# A minibinder against an Actinomycetota glutathione S-transferase

A proline at the start of a short helix marked the binding site on this glutathione S-transferase from Actinomycetota. Beside it lay largely nonpolar strands and the target's C-terminal tail.

Target sequence: MTRRPRRNAGKPQSADIVGHLTTLAAWEEGRDAGAYTTSTHGRTLEREGFIHCSSPEQLPQTARRFYQDVPGPLVVLIIEPALLGRSHLKLEQVGDETFPHLYGALPPEAVIAVVPAWFEEGELRLGSSR

Starting minibinder, 92 residues: QEEFNFKKEWIAIALEFAFEEIKKQNPEIERSKIMDKLLEKAEQGNKIAKKAIAKLVKVVRAAERKGRKFTKEELEEIYKEYEEELKEEEKQ

Structure prediction before any mutation:
């Protein structure tokens, strides 16, 4: 039995840009297809009902939980909500934290930056080059 | 040796990332007061400023992928569009 976060008709018009950690390969596949649909590694938008996003402060924990052993280059997709088209963000409680969840596919045009990410000594790093 | 600061807003991270790429390709381009002003307004919640920064980052990334130089004129054009859109919003 799969449990989903409680869903309300209201969508927070979060004016804030959000981030999404993924692999470079998954990003390139979604970009080329015109719709990105990975929620976390190995989990799809269809299965989860949303794409999991985060604030900058939440990102290191997400990386440790879902990406430590994932092969290949990682990236953070920085997403502008005003460019989401029919998809929308909703801030939803998960345990003691509130996470941005993207309902609908991520249109590639909403991705304003693709920032390389990697682990150094178990800690997430972001940067312009490596 | 400075560690990455995860307490910054995503828009600031995006702008800094784009500027570092511009500077690598065009060392004569300095971070301008235009960029600082857009970031300040975006951090205050101004949606027009956020859209301008998003456009700036995308144009810089596109120029990088094509191996061409992002120019000061392109930055000024983006800022002019921001100012025009802001004036239109203020009329309402």
């Amino acid at each position: 039995m799969t449990r989903r976060p409680r869903r309300n008709a209201g969508k927070p018009q979060s004016a804030d840009i959000v981030g999404h950690l993924t692999t470079l390969a998954a990003w390139e596949e979604g970009r080329d297809a015109g719709a990105y649909t990975t929620s976390t590694h190995g989990r799809t938008l269809e299965r989860e009902g949303f794409i999991h996003c985060s604030s900058p402060e939440q990102l290191p924990q997400t990386a440790r939980r879902f990406y430590q052993d994932v092969p290949g280059p990682l990236v953070v997709l920085i997403i502008e909500p005003a460019l989401l088209g029919r998809s929308h963000l909703k801030l939803e409680q998960v345990g003691d934290e509130t996470f941005p969840h993207l309902y609908g596919a991520l249109p590639p045009e909403a991705v304003i930056a693709v920032v390389p990410a990697w682990f150094e000594e178990g800690e997430l790093r972001l940067g312009s080059s490596r | 040796q400075e560690e990455f600061n995860f307490k910054k807003e995503w828009i600031a991270i995006a702008l800094e990332f784009a500027f570092e790429e511009i500077k690598k390709q065009n060392p004569e381009i300095e971070r301008s007061k235009i960029m600082d002003k857009l970031l300040e307004k975006a951090e205050q919640g101004n949606k027009i400023a956020k859209k301008a920064i998003a456009k700036l980052v995308k144009v810089v990334r596109a120029a990088e992928r094509k191996g061409r130089k992002f120019t000061k004129e392109e930055l000024e054009e983006i800022y002019k569009e921001y100012e025009e859109e802001l004036k239109e919003e203020e009329k309402q």

All structures and binding outcomes here came from prediction, and none was measured.

## Helix 1 and the nonpolar pocket

The first variant combined F4->K, W10->P and F17->E in the binder, and it scored below the starting design. F4, in the N-terminal loop, had rested on target L126. On helix 1, W10 had filled a pocket including target I17, P56, L59, V76 and I78, while F17 had covered target V115, G127 and S128. Without these rings, the binder could not be placed reliably.

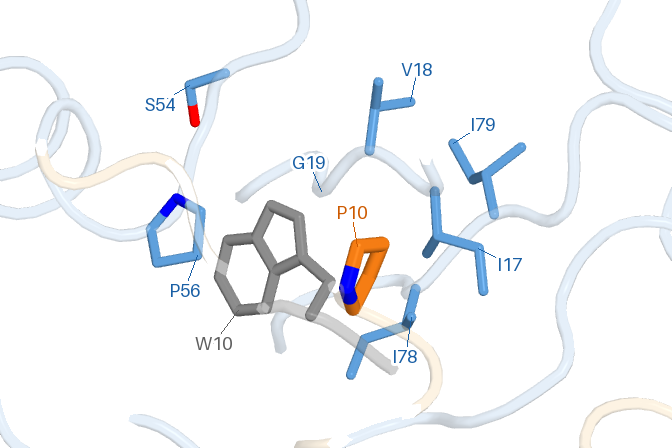
W10->P laid onto the earlier pose near target I17, P56 and I78, with the old side chain gray, the new one orange and target residues blue. Each close-up shows one of several predicted models, with close polar atoms joined by dashes; only those that persist from model to model count as bonds in the text.

F6->T, W10->V and F17->L together lowered predicted affinity. Binder loop residue F6 had lain against target P56, P60, L124 and L126, its backbone hydrogen-bonded to that of target E57. No dependable pose emerged. Valine and leucine are still nonpolar, so size and shape may have mattered, though no single change could be blamed.

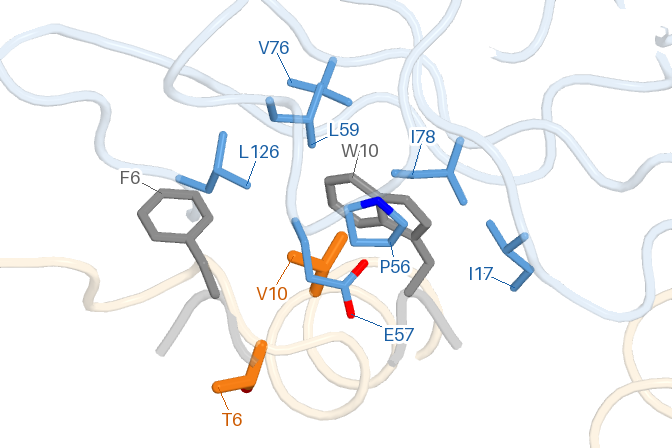
W10->V and F6->T among target I17, P56, E57, I78 and L126.

W10->P alone was predicted to destabilize the complex. Besides filling the pocket, the tryptophan had donated a hydrogen bond to the backbone of target S54. Proline lacks both the broad ring and the donor, and it can distort a helix, which probably explains the uncertain pose.

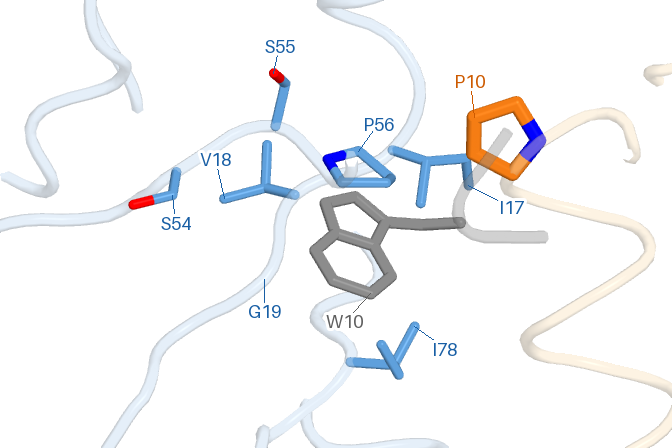
W10->P beside target I17, S54, S55, P56 and I78.

With W10->P, I11->L and K37->V, the binder scored below the start, which remained the best design so far. I11 on helix 1 had leaned on target I17, whereas K37 on helix 2 had no lasting partner. The pose was again unresolved, and the proline by itself could account for that.

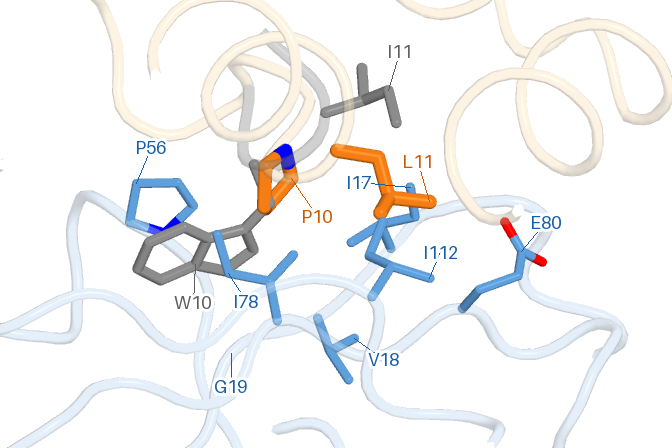
W10->P and I11->L laid onto the earlier pose near target I17, P56, I78 and I112.

## The edges of the interface

The pair E2->K and R61->Q raised predicted affinity greatly, and both changes were carried forward. In the binder's loop, E2 had made no steady contact, but K2 formed a backbone-to-backbone hydrogen bond with target S128. On helix 3, R61 had only grazed target V114, whereas Q61 hydrogen-bonded to its backbone and lay against target A113. A shorter, neutral amide may have suited that strand, but the two changes shared the credit.

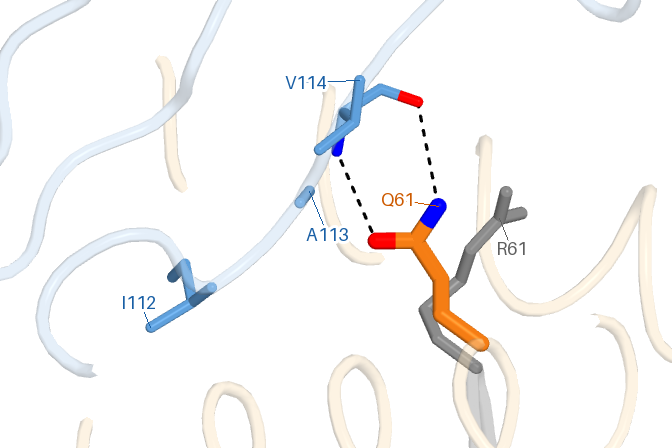
R61->Q next to target I112, A113 and V114.

## Helix 1 and the loop before it

I11->L, on its own, scored below the new best design so far. Both side chains met target I17, and binder V57 even gained a contact with target I112. The contacts did not explain the decline.

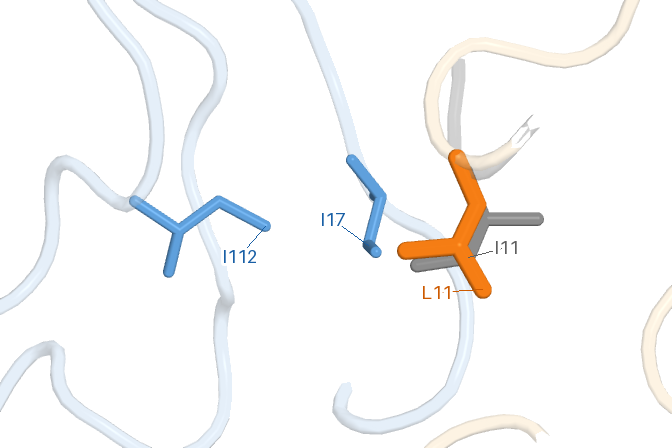
I11->L with target I17 and I112.

When W10->P was made in the design carrying K2 and Q61, predicted affinity fell sharply. The ring that had filled the pocket and bonded to target S54 was gone, and no reliable pose remained. The added hydrogen bonds at the edges apparently could not replace the central anchor.

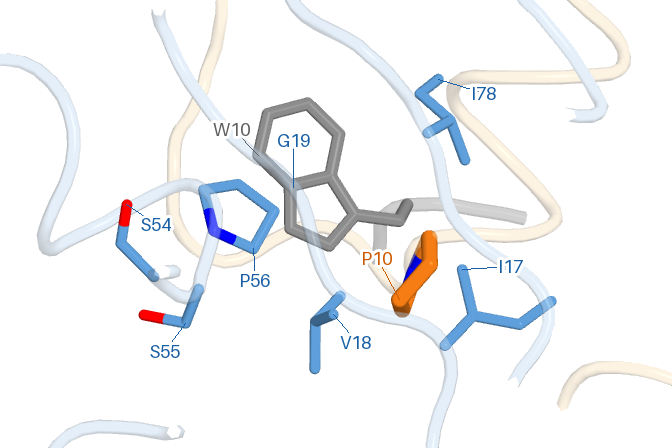
W10->P laid onto the earlier pose among target I17, G19, S54, P56 and I78.

Two loop changes, E3->D and K8->R, left predicted affinity about the same and were not kept. Binder D3 preserved the salt bridge from E3 to target R125, and R8, like K8, only brushed target P56. Each change conserved charge, which fits the similar contacts.

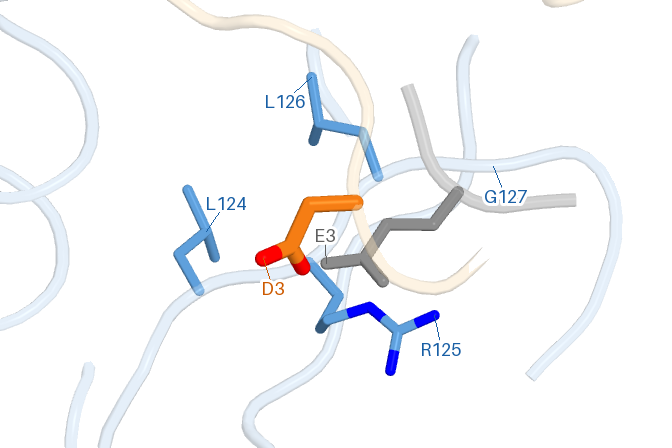
E3->D beside target L124, R125, L126 and G127.

F17->P was predicted to destabilize the complex severely. In the best design so far, binder F17 had spread over target V114, V115, P116 and S128, but this variant had no trustworthy placement. Lost nonpolar surface and a kink in helix 1 were both plausible causes.

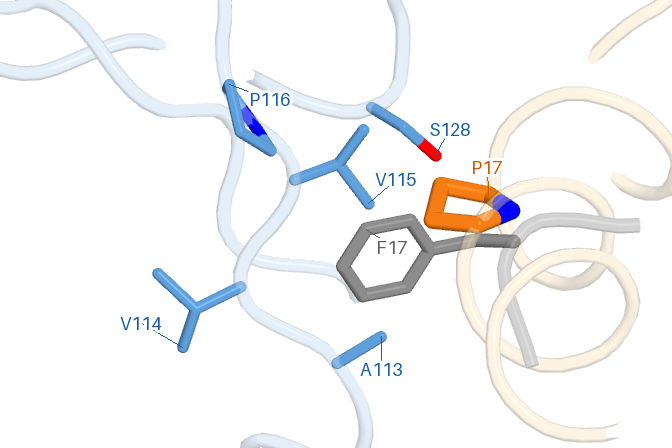
F17->P laid onto the earlier pose near target V114, V115, P116 and S128.

A variant with E3->K, W10->F and K58->L scored far below the best design so far. Its pose was uncertain, but each change removed a polar group in use. Binder E3 had paired with target R125, W10 had bonded to target S54, and K58 on helix 3 had bonded to the backbone of target E109. Keeping an aromatic ring at position 10 was not enough in this combination.

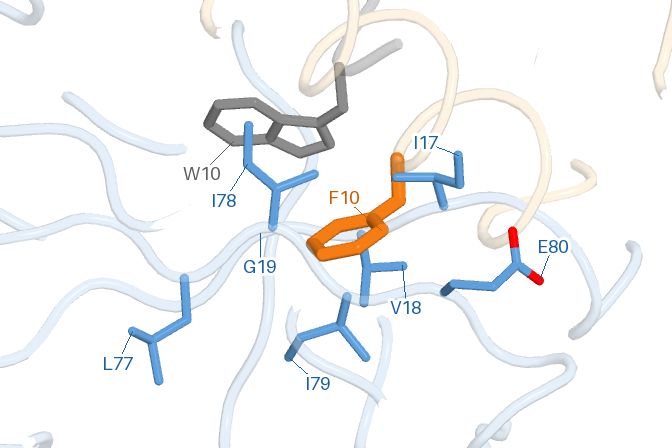
W10->F laid onto the earlier pose near target I17, V18, G19 and I78.

## The N-terminal loop and the target's tail

Predicted affinity decreased with Q1->E, K2->S and K24->S. Binder Q1 had rested on target W118 and R130, K2 had bonded to target S128, and K24 on helix 1 had skimmed target S128 and S129. None of the replacements held a steady contact. Serine could have made the same backbone bond as lysine, so the loop had probably shifted or loosened.

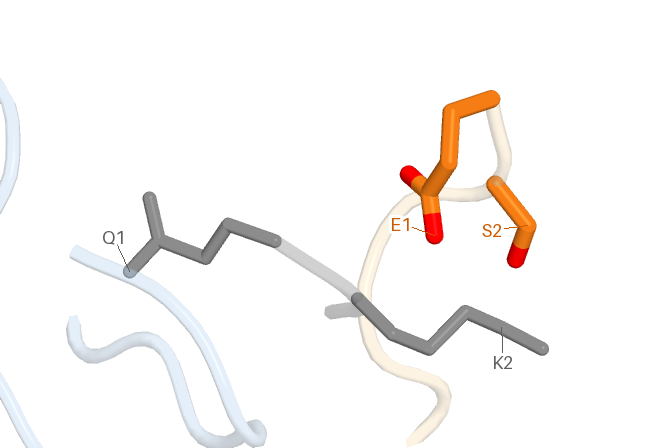
Q1->E and K2->S, with the old binder laid onto the new pose and no target residue near enough to draw.

E3->L was predicted to stabilize the complex, and it joined the best design so far. The salt bridge to target R125 gave way to packing against target W118 and R125. An indole ring and the carbon stem of an arginine offer nonpolar surface, which may explain why leucine outdid glutamate where aspartate had not.

Elsewhere, binder Q1 gained hydrogen bonds to the backbone of target S129 and R130, and binder K50 paired with target D16. Binder V57 and Q61 lost their packing on target A113, and Q61 also lost its bond to target V114, so that bond appeared dispensable.

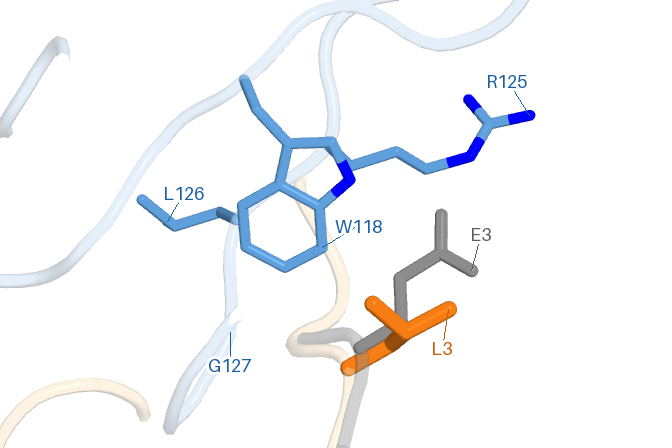
E3->L with target W118, R125, L126 and G127.

## Helices 1 and 3 along the target's strands

Combining K2->T, E9->V and V57->Y caused a large drop in predicted affinity. Binder T2 kept the backbone-to-backbone bond with target S128 but lost a further hydrogen bond to it. V9, like E9, hardly reached target P56. On helix 3, V57 had touched target I112, and Y57 added target A113 and a bond to the backbone of target V114. Meanwhile binder F17 lost target A113. The tyrosine may have crowded F17, though it was never tested alone.

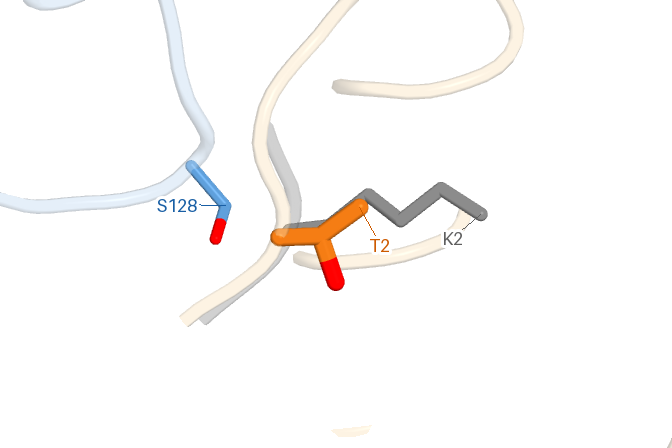
K2->T beside target S128.

Q1->R, I13->F and A54->S together scored far below the best design so far. Binder R1 formed a salt bridge with target E120 and lay on target R130, giving up target W118 and the bonds to the tail's backbone. Binder K2 also lost its bonds to target S128. On helix 1, F13 met target I78 and V115, where I13 had met target P56, and binder F4 moved from target V115 to P56. On helix 3, A54 had packed against target E80, which S54 scarcely touched. The new salt bridge seemingly did not repay this rearrangement.

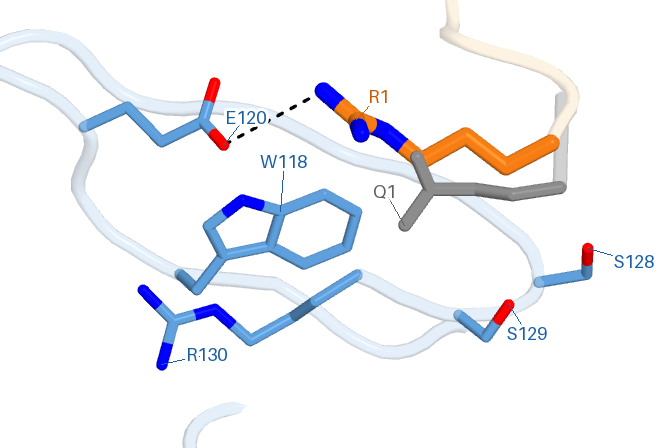
Q1->R among target W118, E120, S128, S129 and R130.

F17->E with Q61->R was predicted to destabilize the complex strongly. Binder F17 had covered target A113 through P116 as well as S128, whereas E17 retained only V115. Binder Q61 had lightly touched target I112 through V114, and R61 brushed I112 alone. The bond from binder K58 to target E109 was also lost. A carboxylate probably suited this nonpolar patch poorly, but the arginine may have contributed.

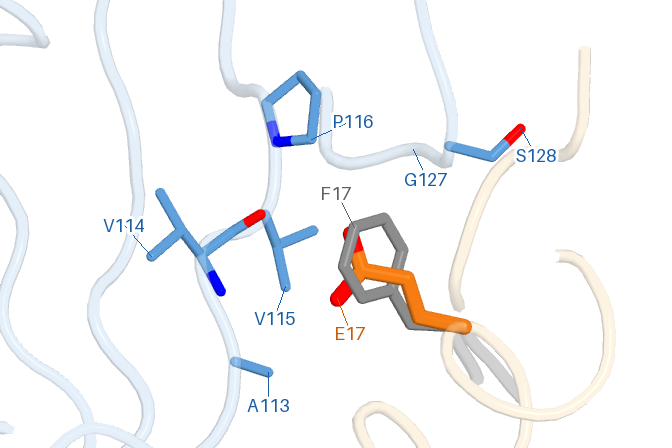
F17->E facing target A113, V114, V115, P116 and S128.

The variant carrying E9->S, I11->L and A54->V scored above the best design so far, and all three changes were kept. Binder S9 still only grazed target P56, and L11 met target I17 as I11 had. V54 retained target E80 and reached target I112 as well. Nearby, binder K50 exchanged its salt bridge with target D16 for one with target E80, and bonded to the backbone of target A15. Valine may have filled a gap that alanine and serine left open, but its effect was not isolated. I11->L had scored lower alone, so its presence here was no evidence of benefit.

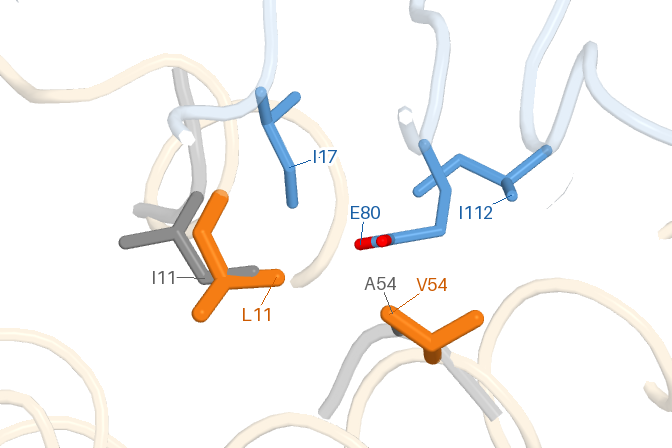
A54->V and I11->L with target I17, E80 and I112.

## The whole interface

The best design overall carried E2->K, E3->L, E9->S, I11->L, A54->V and R61->Q. It scored far above the start, with a confidently predicted interface.

Final sequence: QKLFNFKKSWLAIALEFAFEEIKKQNPEIERSKIMDKLLEKAEQGNKIAKKAIVKLVKVVQAAERKGRKFTKEELEEIYKEYEEELKEEEKQ

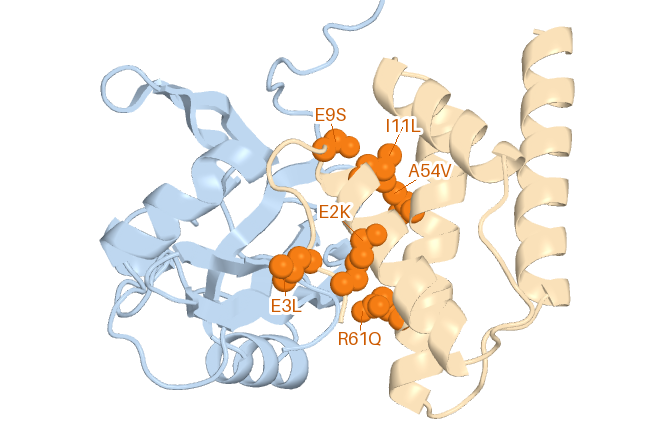
The final complex, with the target pale blue, the binder pale orange and side chains that differ from the start as orange spheres.

The predictions favored a binder with an aromatic core. W10 filled the pocket beside target P56 and bonded to target S54, while F17 covered the strand around target V115. Binder F4 and F6 flanked target L126, though neither was tested alone.

At the edges, they favored leucine at binder position 3 against target W118 and R125, with Q1 and K2 holding the backbone of the target's tail. On helix 3, where the evidence came from combined changes, they favored compact nonpolar residues at 54 and 57 against target I112, and glutamine at 61.

The clearest thing to avoid was proline at binder position 10 or 17. The predictions also disfavored combinations that shrank the aromatic anchors, put charge at 17, added bulk at 13 or 57, or loosened the N-terminal loop from the target's tail.